Nanobody mutations against a bacterial VRR-NUC domain-containing protein

Target, a VRR-NUC domain-containing protein: MSLEKALEKRLTNEVKKMKGLALKFWCVSFTGFPDRVVLIPLGKIFFIEFKDTGKKLSKRQELVHKLLIKLGFQVWVIDTQELLTGFLNAAKG

Starting nanobody (numbered sequentially along the chain, as is the target): DVQLQASGGGSVQAGGSLRLSCVASQNLNAFIYLGWYRQVPGSQRERVALIFEGKTKYAGSVEGRFTISRDNAKNSIYLQMNNLKPEDSAVYYCRASDPLIYWGQGTQVTVSS

This is the structural model for those sequences.
Amino acid sequence: MSLEKALEKRLTNEVKKMKGLALKFWCVSFTGFPDRVVLIPLGKIFFIEFKDTGKKLSKRQELVHKLLIKLGFQVWVIDTQELLTGFLNAAKG
Amino acid sequence: DVQLQASGGGSVQAGGSLRLSCVASQNLNAFIYLGWYRQVPGSQRERVALIFEGKTKYAGSVEGRFTISRDNAKNSIYLQMNNLKPEDSAVYYCRASDPLIYWGQGTQVTVSS
Repeated sequence: MSLEKALEKRLTNEVKKMKGLALKFWCVSFTGFPDRVVLIPLGKIFFIEFKDTGKKLSKRQELVHKLLIKLGFQVWVIDTQELLTGFLNAAKG
Repeated sequence: DVQLQASGGGSVQAGGSLRLSCVASQNLNAFIYLGWYRQVPGSQRERVALIFEGKTKYAGSVEGRFTISRDNAKNSIYLQMNNLKPEDSAVYYCRASDPLIYWGQGTQVTVSS
């Protein structure tokens, strides 16, 4: 199982325990959007981009991530189990 | 925007030492993950060392020879590399996450036998 698939499985399972949804996401006419949206009770929304270790975001992805952050959303780029743990801890708070 | 500037690479004979430095454009406490990676042409970057939640971890191939550290006053991350081997030759990249991922530009380390 690839690292990315393992991270996605863990994210889905842990978010479900929080009574949330981890959804695969794409926009028809807007490229570069993060590939997961996490919805947690009380209106919490997080965007997640999974990457294999060492792979860079495309320039388009970087621009979209900056836009989302400017709009006030959290965007997490996760390529290690340690960072996924960091996200799950932040989502619980 | 976060910038990471890596330095300290060079050429050394096997058994030698090098110290890599990486200066961040902001306070290191903004980051939840700090690390050093390396890459040989044609391969993916591999993790060498990290600091996460105050704890350090190392790749097995460098454990006991390399030490990651930080100096918050200088916004700097270091990699002390001792007893270098030819297989340690690579471009070394520092990295930070907050939770986005930021990479330094890389510094070449070349170890000759």

All structures and binding outcomes here are computed predictions, not measurements.

Step 1. The template, meaning the best design so far, is initially the starting nanobody, and it receives Y33Q and I101V. Y33 in CDR1 rests against target T80, E82 and L83, and I101 in CDR3 against target V77 and D79. Computed against the template, the pair is negative for binding. The variant cannot be placed reliably on the target. Both mutations remove nonpolar surface, but their effects cannot be separated, and neither is kept.

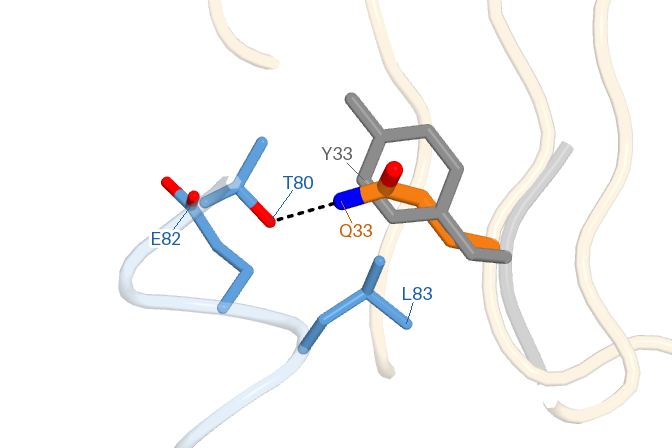
Y33Q near target T80, E82 and L83, with the old side chain in gray, the new one in orange and target residues in blue. Throughout, dashed lines are the polar contacts of just the one model drawn; a bond that most other predictions lack is treated as absent in the text.

Step 2. P99H changes a CDR3 proline that lies against target W76 and makes a backbone-to-backbone hydrogen bond with target V77. The P99H variant is predicted to be a much stronger binder than the template. H99 keeps both interactions, while binder L100 loses its packing on target V75. The imidazole ring may suit the neighboring tryptophan, though the contacts do not explain so large a gain. This variant becomes the template.

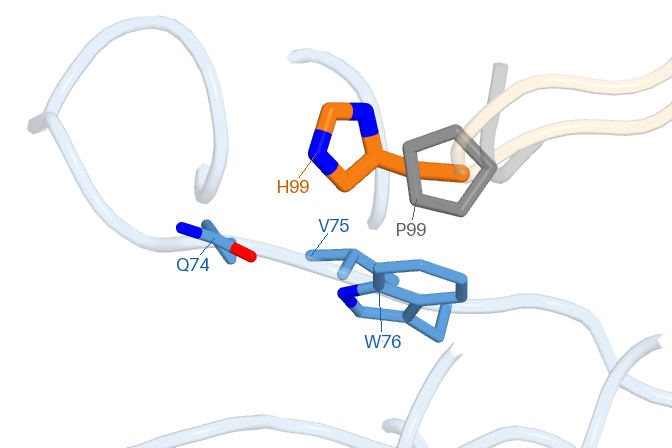
P99H beside target Q74, V75 and W76.

Step 3. Y33D puts a short acidic side chain in place of the tyrosine covering target T80, E82 and L83. With Y33D in place, the binder roughly matches the template in predicted binding. D33 only grazes T80 and L83, and binder L50 now settles against target E82. The aromatic ring appears dispensable, perhaps because L50 makes up some of the lost contact. The template is unchanged.

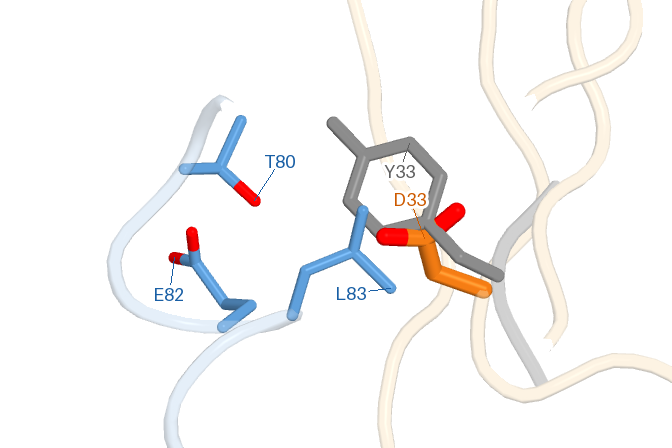
Y33D with target T80, E82 and L83.

Step 4. R95Y replaces the CDR3 arginine that forms a salt bridge with D79, in a target loop. Here the mutation sharply lowers predicted binding. No dependable bound structure emerges. Tyrosine has no positive charge to offer the aspartate, and its rigid ring may fit poorly where a flexible arginine lay. R95 stays.

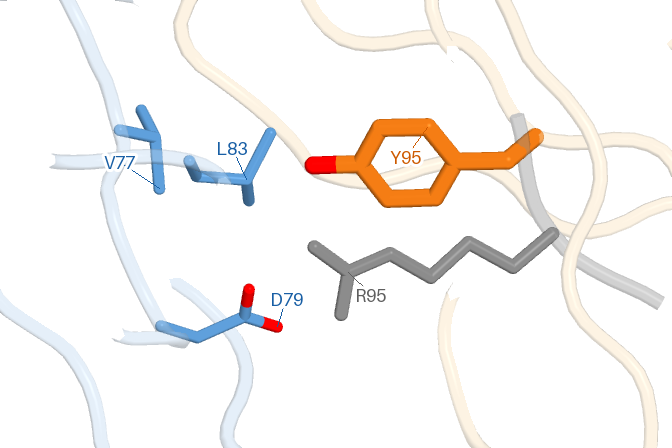
R95Y with target V77, D79 and L83.

Step 5. S97Y and D98E enlarge adjacent CDR3 residues. S97 sits against L83 on a target helix, and D98 just brushes target W76 and L83. Relative to the template, the computed result is strongly negative for binding. The variant's position on the target is uncertain. A tyrosine may be too large for the serine's space, but the longer acid could also contribute. Both mutations are dropped.

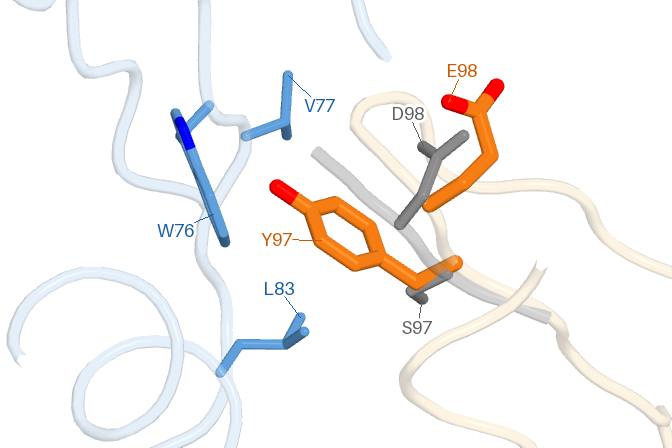
S97Y and D98E near target W76, V77 and L83.

Step 6. L50F and S97I add hydrophobic bulk in CDR2 and CDR3. Binder L50 makes only glancing contact with target E82, while S97 meets target L83. This variant is expected to be a far weaker binder than the template, and it has no trustworthy pose. Isoleucine might seem a natural partner for a leucine, but its branched side chain may lack room there. L50F is an equally possible cause, and neither is retained.

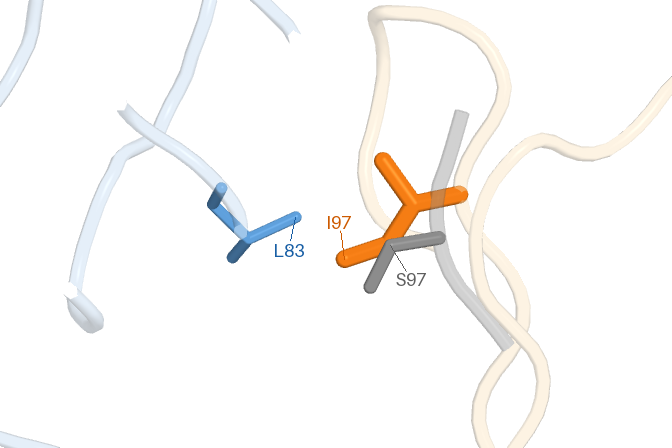
S97I next to target L83.

Step 7. F52L and H99N each replace an aromatic ring. F52 in CDR2 lies on target E82 and T85, and H99 holds the contact with target W76 and the backbone bond to V77. With both in place, the binder is predicted to underperform the template by a wide margin. Its docking is too uncertain to read contacts from. Lost packing at either site could be responsible, and the template stands.

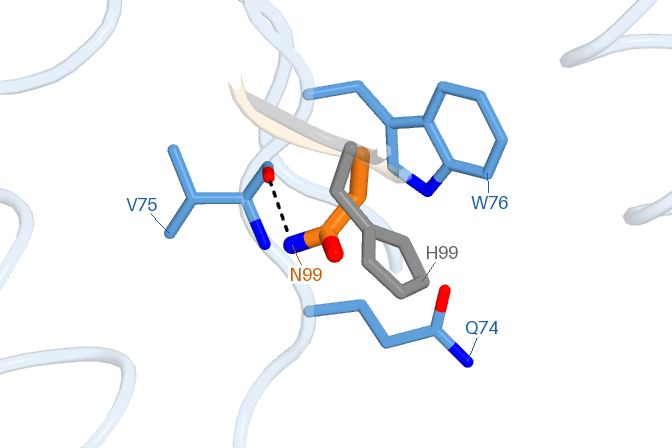
H99N alongside target Q74, V75 and W76.

Step 8. Y33D is paired with D98G. Binder Y33 covers target T80, E82 and L83, whereas D98 lightly contacts target W76 and L83. Here the pair raises predicted binding. D33 and G98 only skim their respective neighbors, and binder L50 again gains contact with E82. Since Y33D alone is neutral on this same template, D98G appears to make the difference, at least alongside D33. Glycine may relax the loop, or it may help to remove a charge near hydrophobic target residues. Both mutations enter the template.

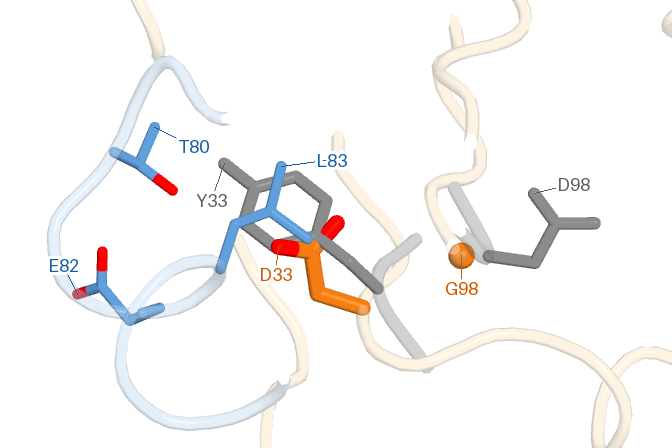
The Y33D and D98G variant near target T80, E82 and L83.

Step 9. I32V trims one carbon from a CDR1 residue nestled against target W76, L83 and G86. The computed comparison with the template is essentially flat for binding. V32 reaches the same residues, so a slightly smaller branched side chain seems sufficient for this nonpolar patch. With no clear gain, the template keeps I32.

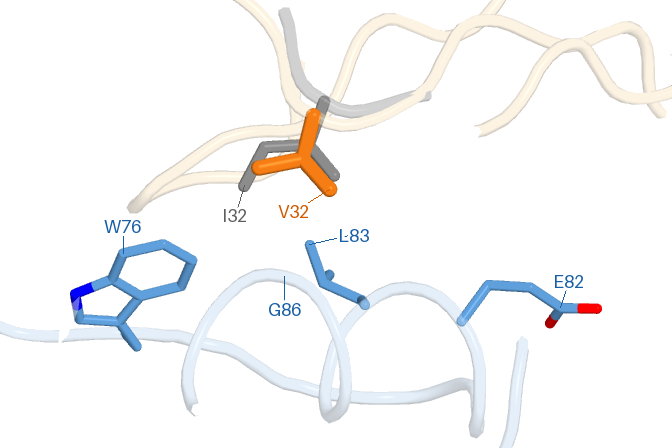
I32V among target W76, E82, L83 and G86.

Step 10. S97D introduces a negative charge at the CDR3 serine that touches target L83. The S97D variant is modelled as a much weaker binder than the template. No convincing complex is obtained. Burying a carboxylate against leucine is probably costly, and nearby target D79 may repel it. Together with steps 5 and 6, this suggests that position 97 needs something small and uncharged. The mutation is discarded.

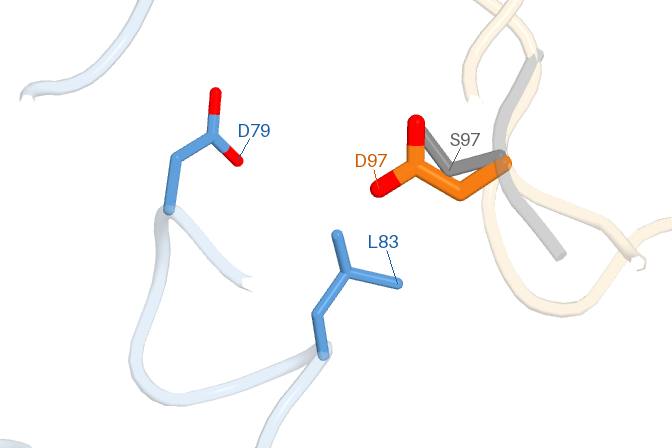
S97D with target D79 and L83, the variant laid onto the template's pose.

Step 11. G98N and L100P both alter CDR3. G98 is in marginal contact with target W76 and L83, as L100 is with target I69, V75 and V77. With these in place, the binder falls short of the template in predicted binding. N98 keeps the same faint contacts, while P100 retains only a light touch on V75. Proline's shorter reach may matter, as may the loop freedom that both mutations take away. Neither is carried forward.

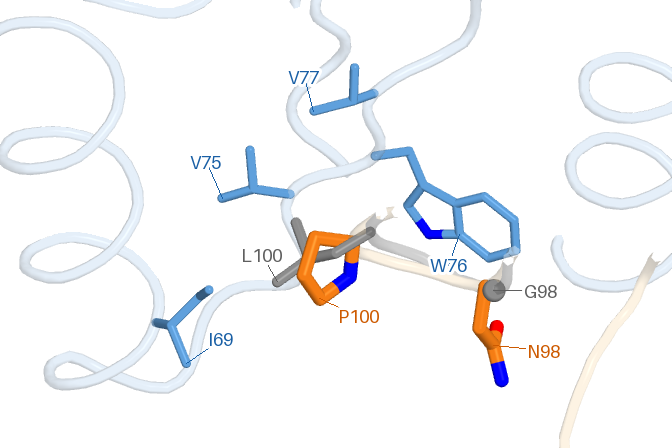
G98N and L100P near target I69, V75, W76 and V77.

Step 12. I32W places the largest side chain where binder I32 meets target W76, L83 and G86. Here predicted binding drops steeply. The variant has no well-defined placement on the target. Given that valine is tolerated, the likely problem is size: the indole may not fit between the target's strand and helix. I32 remains.

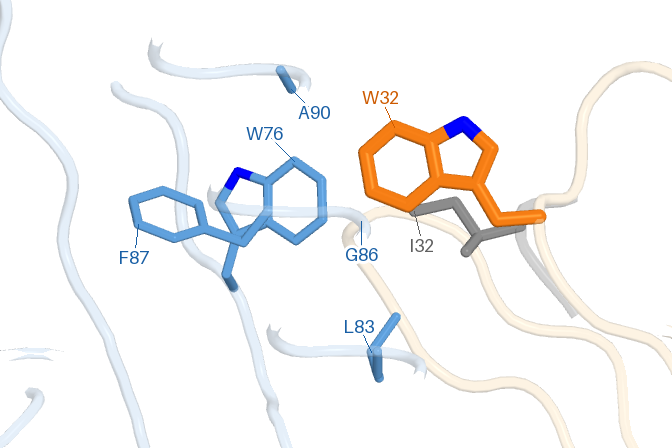
I32W with target W76, L83, G86, F87 and A90.

Step 13. S97A removes a hydroxyl beside target L83, and H99P restores the original proline. In the template, H99 contacts target Q74 and W76 and bonds through its backbone to V77. Computed against the template, the pair is positive for binding. A97 still packs against L83, and P99 keeps W76 and the backbone bond but gives up Q74. Elsewhere, binder I32 loses contact with L83, and binder R45 is no longer close to the like-charged target K56.

Alanine plausibly suits the leucine by being both small and nonpolar. Histidine is the predicted favorite in step 2, however, so the preference at 99 may depend on its surroundings, and neither mutation can be credited alone. Both join the template.

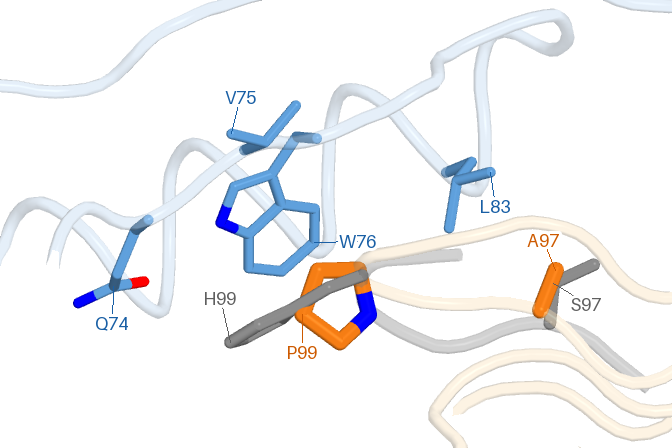
S97A and H99P with target Q74, V75, W76 and L83.

Step 14. L100F swaps an aromatic ring for the CDR3 leucine, which now sits snugly on target I69 and V75. The L100F variant is predicted to be a weaker binder than the template. F100 contacts target V77 instead of those two residues. Proline also loses I69 in step 11, so leucine's length and shape seem better matched to this patch than either ring. L100 is kept.

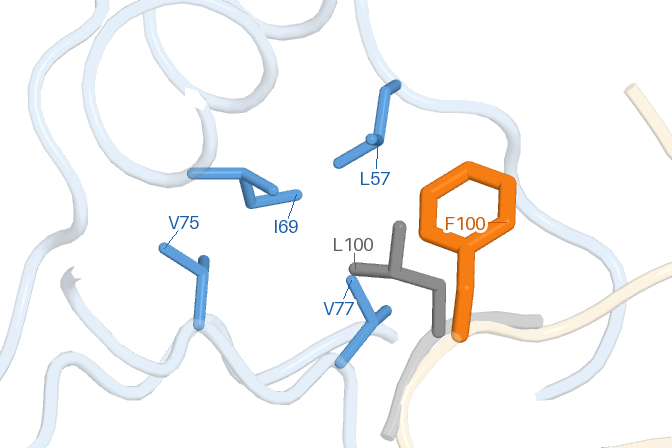
L100F among target L57, I69, V75 and V77.

Step 15. F52L is made alone, at the CDR2 phenylalanine that spans E82, T85 and G86 on the target helix. With F52L in place, the binder is expected to underperform the template badly. L52 reaches only E82, and binder I32 regains contact with target L83. A broad, flat ring probably covers the helix near its glycine in a way leucine cannot. This mutation could also account for step 7, leaving the effect of H99N unresolved. F52 stays.

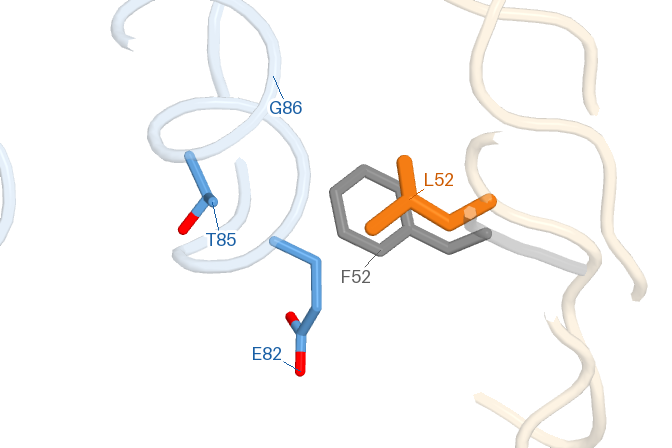
F52L against target E82, T85 and G86.

Step 16. P99L replaces the CDR3 proline that contacts target W76 and shares a backbone hydrogen bond with V77. Here the mutation greatly lowers predicted binding. L99 preserves both interactions, so the contacts do not account for the loss. Proline and histidine may each present a compact ring to W76, or support a loop shape that leucine does not. The template keeps P99.

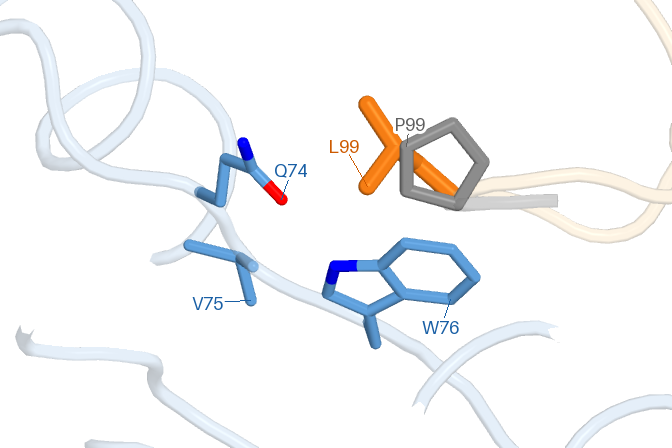
P99L beside target Q74, V75 and W76.

The best design is the template from step 13, which differs from the start by Y33D, S97A and D98G. It is predicted to bind far better than the starting nanobody, and its interface is modelled with confidence.

Final sequence: DVQLQASGGGSVQAGGSLRLSCVASQNLNAFIDLGWYRQVPGSQRERVALIFEGKTKYAGSVEGRFTISRDNAKNSIYLQMNNLKPEDSAVYYCRAAGPLIYWGQGTQVTVSS

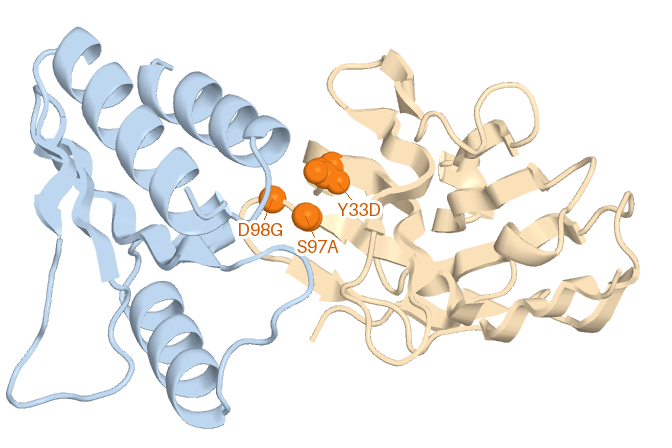
The final complex, with the target in pale blue, the binder in pale orange and the side chains that differ from the start as orange spheres.

On this target, the predictions favor a close-fitting, largely nonpolar CDR3 along the V75 to V77 strand and the neighboring helices. Binder position 99 packs against target W76 and bonds to the V77 backbone, with proline or histidine appearing in the improved designs. Leucine is preferred at 100 for target I69 and V75, and I101 covers target V77, D79 and L83. Position 97 does best small and uncharged, with alanine facing L83, and glycine is favored at 98. Outside CDR3, position 32 suits isoleucine or valine against target W76 and G86, and 52 favors phenylalanine across target E82, T85 and G86. Position 33 does not need its tyrosine.

Charged residues complete the modelled interface, and the predictions support keeping R95 paired with target D79. Binder R47 and K57 form salt bridges with target E82, E53 hydrogen bonds to target N89, and framework Y37 and W103 rest on target T53 and G54, although none of these is tested by mutation.

The predictions argue against tryptophan at 32, leucine at 52 or 99, tyrosine at 95, aspartate at 97 and phenylalanine at 100. Bulky residues at 97 and proline at 100 also look unfavorable, though that evidence comes only from paired mutations.